A binder for the UPF0301 protein HKN95_04390 from Actinomycetota faces a mixed chemical problem. The site combines many acidic side chains, which are costly to strip of water, with nonpolar patches that favor being covered. The candidate here is a 64-residue minibinder with three helices.

Target sequence: MTDSLVGRLLMATPSLLDPNFYRTAVLMIEHDEEGSLGVVLNRPLDIPVADYLDDWETLVVEPPVVFAGGPVQQEVALAVGRGPQSEGDISALIIGDIQLIDLDLDPAAVPFEQIRVFSGYAAWGPGQLEAELEEEAWWIVECDQEDPFTADPQALWSTILKRQGGRLALFATLPDDPGLN

Starting binder: LEEFEDLLVGGIPNLKRIRAVYRRDPERYRRFIRALEEEADELGGPPRRLLRRFIASVKRYAER

Backbone model:
């Protein structure tokens, strides 16, 4: 269906108070009838990528740490990369130049320019994301190519909302108050 | 997975450590992989597919 959410962002609305998602931007990486997966883009951890993946540290963008991708299965690591698409099947396209990368690939042999590593992910069961959208827990917006690789994760949520203009930009300028919509 | 805490960095499986176990203690390596596979078998939908993809990547790296 042309309405797949893969490659789009879910922006936690101000009324979403769950500590796992408060003020988050979530990149959708899977979306089908069995459920959905996303990675939270703006929750850095205090774990240098060099401690985890020696082979990848020259491609990791600032801050060069692992990010918390979500509360589910934090022992699972995911990598998202930006670079030219290749003719091979060395990665899975998310949107534009943004790709989901297998951790066993040789970074010296692939064309990725930037990477970010995530621990865990966000998951929704069948119908769950749709119900949360109906309850206005999330705003759906387009993902810029830089968003997953932000050097300023603390500002990402508001930066993305300001970029939308209109009513969403207004929320980005209001004081931080979990009760505001 | 308490048995395998030495294979983790920040709670995440470290590929180099896992490869070292594959080479030095293949039986322990197989138990680690089985533990991950059993976790995947308890999942469904996209989470199962993602964990299985991750396990395959770990195996390809460690057994190379």
């Amino acid at each position: 269906m042309t309405d797949s959410l893969v490659g789009r962002l879910l922006m936690a609305t101000p009324s979403l108070l769950d500590p796992n998602f408060y003020r988050t931007a979530v990149l959708m990486i899977e979306h089908d009838e069995e459920g959905s997966l996303g990675v939270v883009l703006n929750r850095p951890l205090d774990i240098p990528v060099a401690d985890y993946l020696d082979d990848w540290e020259t491609l990791v963008v600032e801050p060069p740490v692992v990010f918390a991708g979500g509360p589910v299965q934090q022992e699972v690591a995911l990598a998202v990369g930006r670079g030219p698409q290749s003719e091979g099947d060395i990665s899975a396209l998310i949107i534009g130049d943004i790709q989901l990368i297998d951790l066993d690939l040789d970074p010296a042999a692939v064309p990725f320019e930037q990477i970010r590593v995530f621990s865990g992910y966000a998951a929704w069961g069948p119908g769950q994301l749709e119900a949360e959208l109906e309850e206005e827990a999330w705003w759906i917006v387009e993902c810029d190519q830089e968003d997953p690789f932000t050097a300023d994760p603390q500002a990402l949520w508001s930066t993305i909302l300001k970029r939308q203009g209109g009513r969403l930009a207004l929320f980005a300028t209001l004081p931080d108050d979990p009760g505001l919509n | 997975l308490e048995e395998f805490e030495d294979l983790l960095v920040g709670g995440i499986p470290n590929l180099k450590r896992i490869r070292a176990v594959y080479r030095r203690d293949p039986e322990r390596y197989r138990r680690f992989i089985r533990a991950l596979e059993e976790e995947a078998d308890e999942l469904g939908g996209p989470p199962r597919r993602l964990l299985r993809r991750f396990i395959a990547s770990v195996k390809r790296y460690a057994e190379r």

All structures and binding outcomes below come from computation, and none from measurement. Each step edits the reference, meaning the best design so far, and is judged against it. The starting binder is the first reference.

## Step 1: F54Y

Is F54Y likely to make the binder stickier toward the target?

Result: No, likely less sticky. In the reference, F54 on binder helix 3 rests against target V76, A77 and L103. Tyrosine adds a hydroxyl, which may be awkward to bury in these surroundings. The variant has no reliably predicted pose, so this remains an inference. F54 stays.

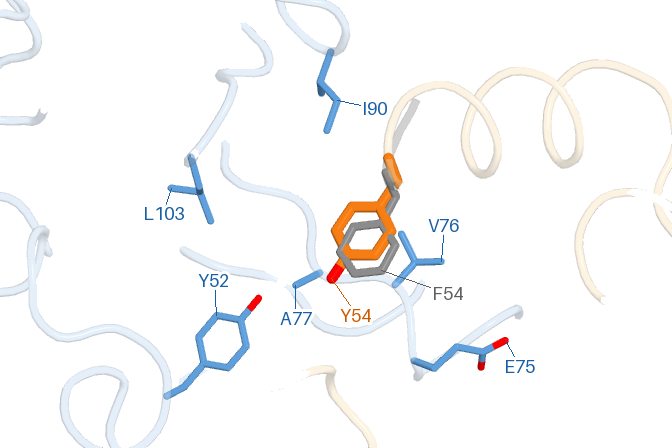
F54Y near target Y52, V76, A77 and L103, with the old side chain gray, the new one orange and target residues blue. Only one of the repeated predictions is pictured each time, with dashes for its possible hydrogen bonds; the description keeps to bonds found in a majority of the models.

## Step 2: L51F

Is the L51F variant likely to gain or lose affinity?

Result: Likely neither; affinity probably holds. L51 on helix 3 only grazes target Q73 and V76. The larger phenylalanine lies against both, and binder L43 also reaches Q73. The added contact brings no evident benefit, so the reference is unchanged.

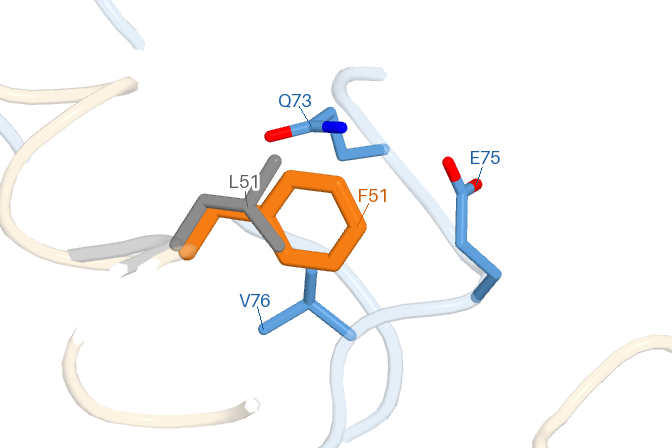
L51F beside target Q73, E75 and V76.

## Step 3: S57H

Is predicted binding better after S57H, or not?

Result: Not. It is predicted to be far worse. S57 on helix 3 hydrogen-bonds to target D104, and the variant cannot be placed with confidence. A histidine ring is probably too bulky to reproduce the short reach of the serine hydroxyl. S57 stays.

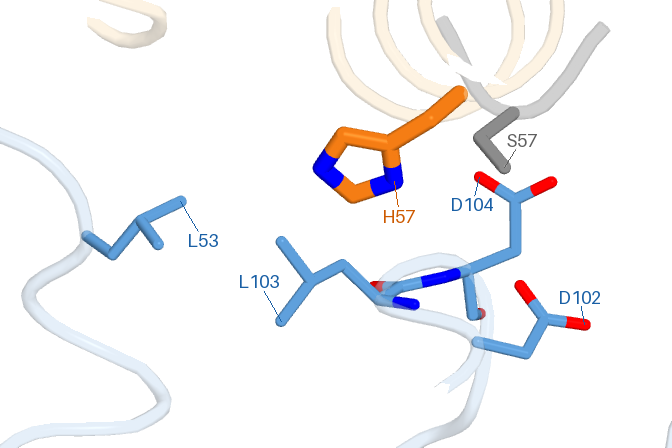
S57H with target L53, D102, L103 and D104.

## Step 4: P47L

Should P47L make the binder stickier?

Result: No, likely much less sticky. P47, at the start of helix 3, sits against target L37 and Y121. Leucine is also nonpolar, but it projects farther and lacks the ring that restrains the backbone. No trustworthy pose emerges, suggesting that proline's shape or rigidity matters. The edit is dropped.

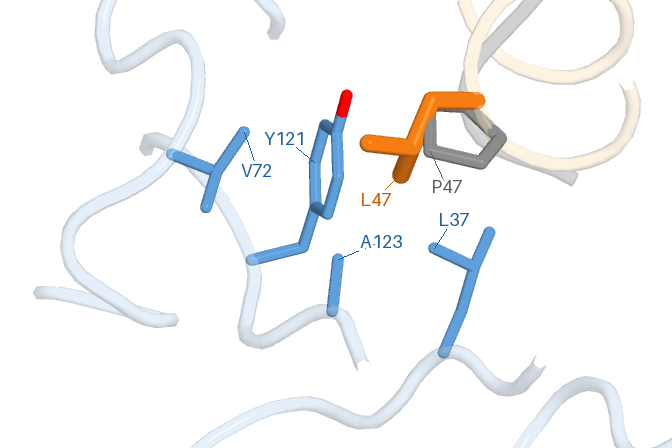
P47L, laid onto the earlier design's pose, near target L37, V72, Y121 and A123.

## Step 5: Y61N

Would the Y61N variant be expected to gain or lose affinity?

Result: Likely to lose a great deal. Y61, late in helix 3, lies against target D104. Asparagine is much shorter and less suited to a helix, so it may give up both coverage and local stability. Its placement on the target is uncertain, and Y61 stays.

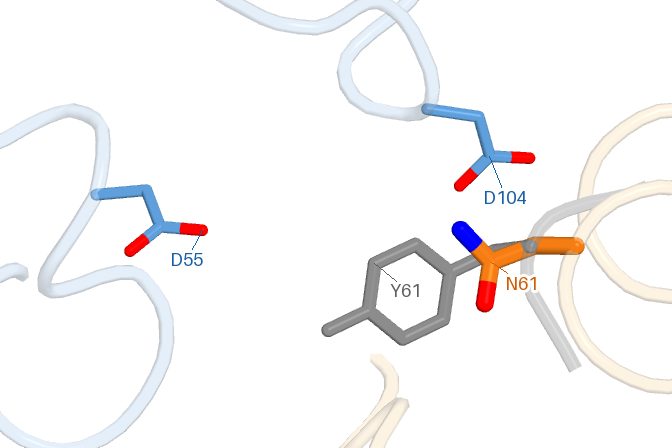
Y61N with target D55 and D104.

## Step 6: L50I+R60E+Y61E

Does modelled binding improve after L50I+R60E+Y61E?

Result: No, it is modelled as far worse, with no dependable pose. All these positions lie on helix 3. L50 contacts target L37, L78 and Y121, R60 forms salt bridges with target D102 and D104, and Y61 covers D104. Glutamates beside those aspartates would plausibly be repelled, and isoleucine may fit differently, but the effects cannot be separated. None is kept.

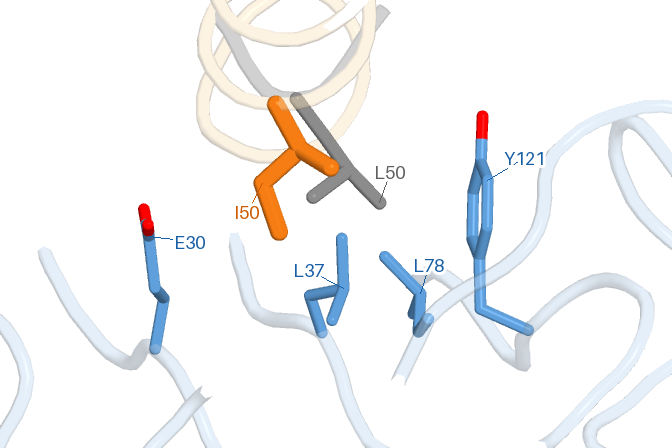
L50I among target E30, L37, L78 and Y121.

## Step 7: R53V

Is R53V likely to strengthen the binder's hold?

Result: No, the hold is likely much weaker. R53 on helix 3 makes a salt bridge with target D102. Valine has neither the charge nor the length to do so. That loss is a reasonable explanation, although the variant yields no firm pose to inspect. R53 stays.

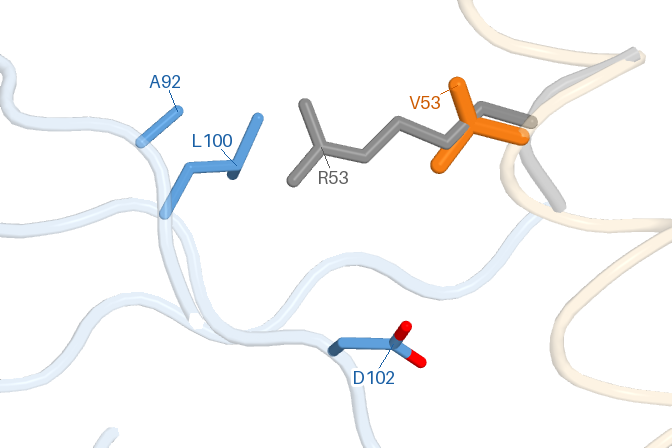
R53V near target A92, L100 and D102.

## Step 8: L15S

Is a gain or a loss of affinity expected from L15S?

Result: A large loss is expected. L15 on binder helix 1 nestles against target L53 and L103. Small, polar serine would probably leave these leucines poorly covered, and the prediction settles on no convincing arrangement. The reference keeps L15.

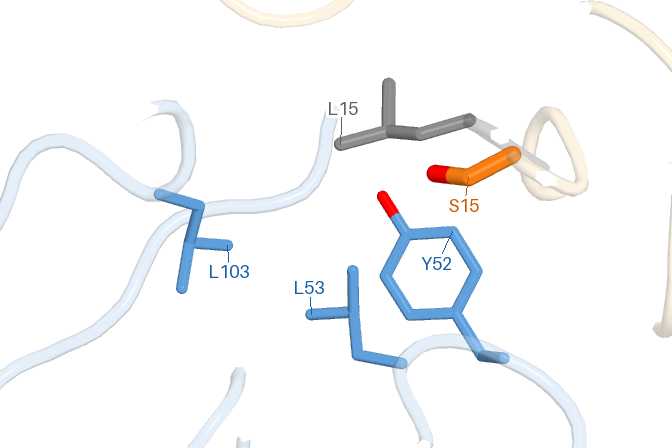
L15S with target Y52, L53 and L103.

## Step 9: G45Q+R53K+R64E

Is binding predicted to be better after G45Q+R53K+R64E, or not?

Result: Not. The prediction is far worse and the pose unresolved. In the reference, loop residue G45 brushes target E34, R53 pairs with target D102, and terminal R64 hydrogen-bonds to the backbone of target D104. Lysine keeps a positive charge with less reach, glutamate brings negative charge to an acidic region, and glutamine restricts the loop. Any of these could contribute, and all are discarded.

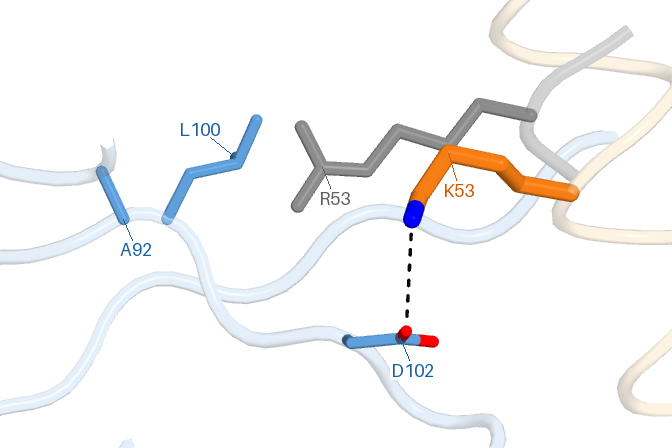
R53K near target A92, L100 and D102.

## Step 10: R60H

Is R60H likely to make the binder stickier?

Result: No, likely less sticky. R60 on helix 3 bridges target D102 and D104 and also lies against D104. Histidine is shorter and mostly neutral near physiological pH, so it probably cannot sustain these salt bridges. The variant's position is not reliably defined, and R60 stays.

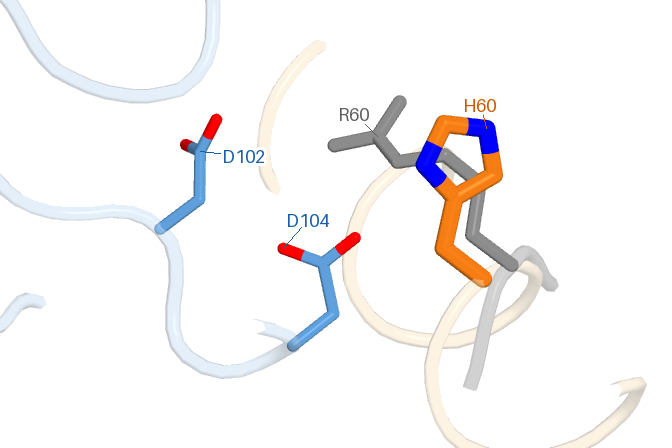
R60H beside target D102 and D104.

## Step 11: P13D+P47H+L50Q

Is the P13D+P47H+L50Q variant likely to gain or lose affinity?

Result: Likely to lose heavily, with no credible pose. Loop residue P13 touches target E75, where aspartate could meet repulsion. On helix 3, P47 and L50 cover target L37 and Y121, a patch that histidine and glutamine would face with polar groups. No single cause can be assigned, and the reference stands.

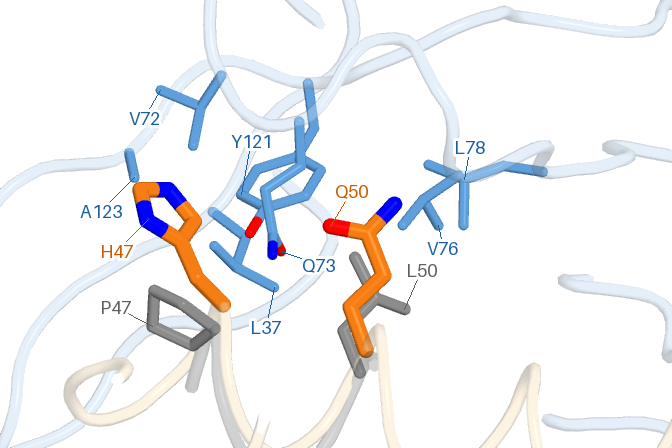
P47H and L50Q, laid onto the earlier design's pose, near target L37, L78 and Y121.

## Step 12: E39A+L50V+R53Y

Does predicted binding improve after E39A+L50V+R53Y?

Result: No, it is predicted to be far worse, and the pose is in doubt. E39 on helix 2 hydrogen-bonds to target Q73 but sits near the like charge of target E75; alanine removes both features. Valine shortens the side chain facing target L37, L78 and Y121, while tyrosine removes the charge paired with target D102. The R53 change echoes step 7, but it is not isolated here. None is retained.

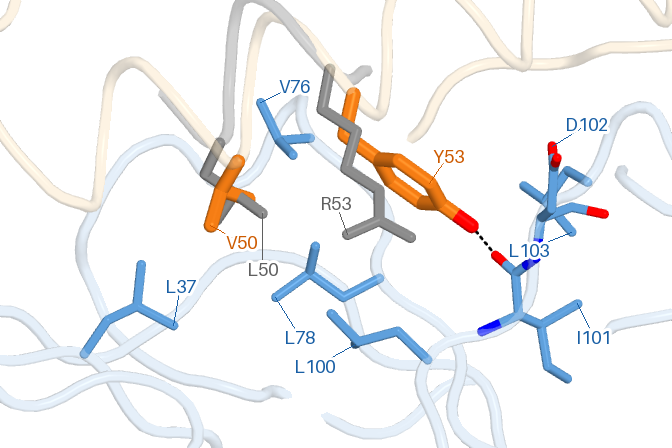
L50V and R53Y with target L37, L78, L100 and D102.

## Step 13: I12L

Should I12L make the binder stickier?

Result: Yes, likely stickier. I12, in the loop before helix 1, contacts target Y52, V66 and S119. Leucine keeps these and adds target E75 and A77. Moving the branch farther from the backbone apparently lets the same atoms fill this space better.

Elsewhere, binder K16 gains a salt bridge with target D55 and binder P46 meets target S36, while binder P47 loses target L37. The I12L design becomes the reference.

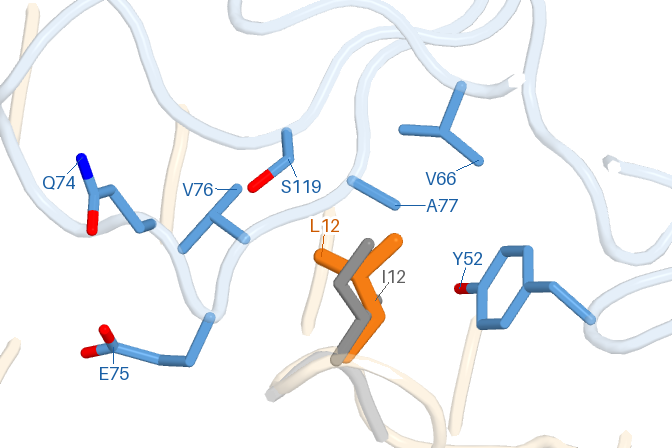
I12L among target Y52, V66, E75, A77 and S119.

## Step 14: P13I+L51S+F54Y

Would P13I+L51S+F54Y be expected to gain or lose affinity?

Result: Likely to gain affinity. Loop residue P13 touches target E75, and its backbone hydrogen-bonds to target Y52. Isoleucine keeps the E75 contact and trades that bond for one between its backbone and E75's, plausibly using the amide hydrogen that proline lacks. On helix 3, S51 hydrogen-bonds to target Q73, which leucine only skimmed. Y54 retains phenylalanine's contacts with target V76 and A77 and adds a hydrogen bond to Y52.

Binder L15 shifts from target L103 to Y52, gaining a backbone hydrogen bond. Binder K16 exchanges its target D55 bridge for a bond to the backbone of target A50, and binder V9 leaves target D51.

F54Y alone is unfavorable in step 1, so either its new surroundings suit it or the other edits outweigh its cost. No edit can claim the gain individually. All are carried into the new reference.

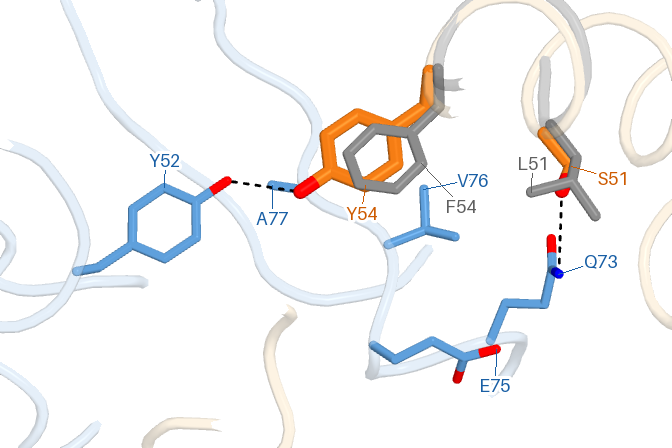
F54Y and L51S with target Y52, Q73, V76 and A77.

## Step 15: Y61F

Is modelled binding better after Y61F, or not?

Result: Not. It is modelled as worse. In this reference, Y61 on helix 3 contacts target L53 and D104. Phenylalanine keeps only D104, and binder R53 also loses touch with target L100. Together with step 5, this suggests that the whole tyrosine side chain, hydroxyl included, helps seat the helix end. Y61 stays.

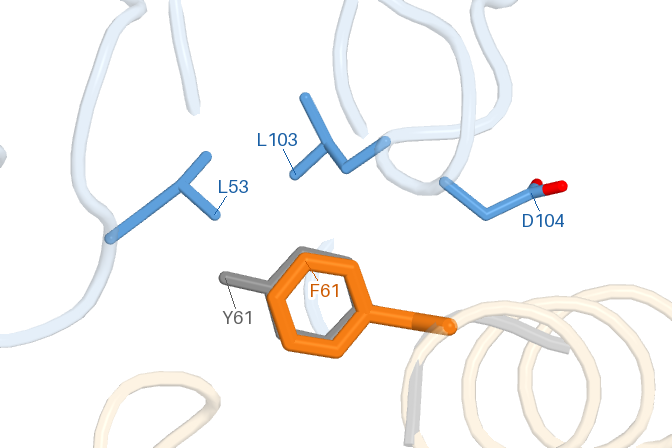
Y61F near target L53, L103 and D104.

## Step 16: G45H

Is G45H likely to tighten the binder's grip?

Result: No, the grip is likely looser. G45, in the loop leading into helix 3, scarcely meets target E34, whereas histidine presses against it. That added contact does not explain the decline. The turn may need backbone angles that glycine adopts most easily, which would also fit step 9. G45 stays.

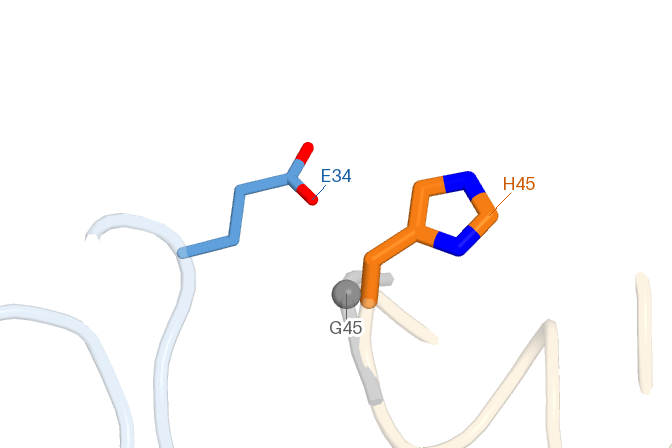
G45H beside target E34.

## Step 17: V21L

Is the V21L variant likely to gain or lose affinity?

Result: Likely to gain affinity. Position 21 on helix 1 makes no lasting target contact with either side chain. Elsewhere, binder I13 gains a backbone hydrogen bond to target Y52, L15 returns to target L103, and K16 recovers its bridge to target D55. Binder V9 and L15 lose their contacts with Y52.

The effect is presumably indirect: leucine favors a helix more than valine does and may adjust the binder's internal packing. This design becomes the reference.

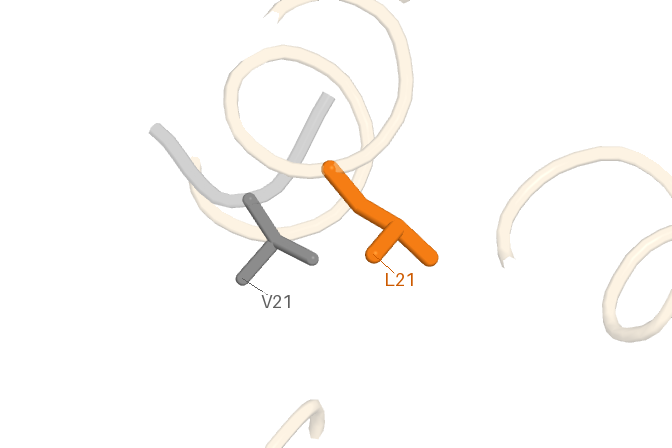
V21L, with no target residue close enough to be drawn.

## Step 18: E39N

Does predicted binding improve after E39N?

Result: No, it is predicted to be about the same. E39 on helix 2 lies near the like charge of target E75. Asparagine removes that charge but makes no persistent target contact of its own, suggesting that the repulsion costs little. E39 stays.

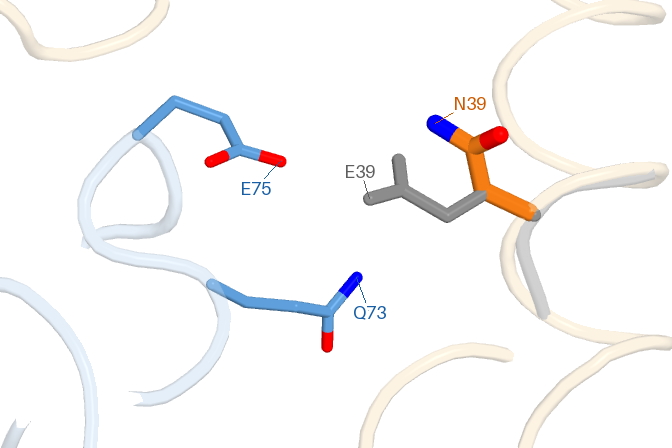
E39N near target Q73 and E75.

## The overall best design

The best design is the reference from step 17, carrying I12L+P13I+L51S+F54Y+V21L. It is predicted to bind far better than the starting binder, with a confidently modelled interface.

Final binder: LEEFEDLLVGGLINLKRIRALYRRDPERYRRFIRALEEEADELGGPPRRLSRRYIASVKRYAER

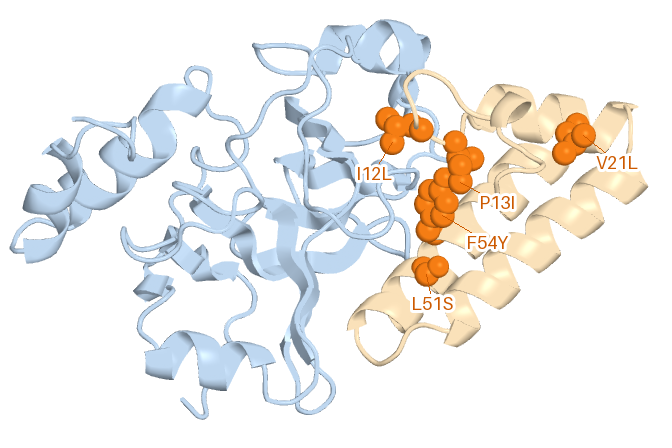
The whole final complex, with the target pale blue, the binder pale orange and side chains that differ from the start as orange spheres.

## What this target wants

The predictions favor well-fitted nonpolar side chains on the target's nonpolar patches: binder L12 against target Y52, V66 and A77, binder L15 against target L103, and binder P47 against target L37 and Y121. Binder P46 and L50 also cover L37, though P46 is never varied and L50 changes only alongside other edits.

They also favor long, positive side chains at the acidic sites. Binder R53 and R60 engage target D102, while R60 and R64 engage target D104, supported by a small hydroxyl at S57 and a full tyrosine at Y61. Binder R49 pairs with target E30, D32 and E34, and binder K16 with target D54 and D55, although neither is tested by an edit.

Binder I13, S51 and Y54 are favored as a set, and leucine is preferred to valine at 21, away from the interface. Position 39 accepts asparagine without benefit. The predictions argue against shrinking L15 or Y61, putting histidine at 45 or 57, swapping P47 for leucine, and removing the charge at 53 or 60. Acidic residues facing target D102 and D104 look risky too, though they appear only in combined edits.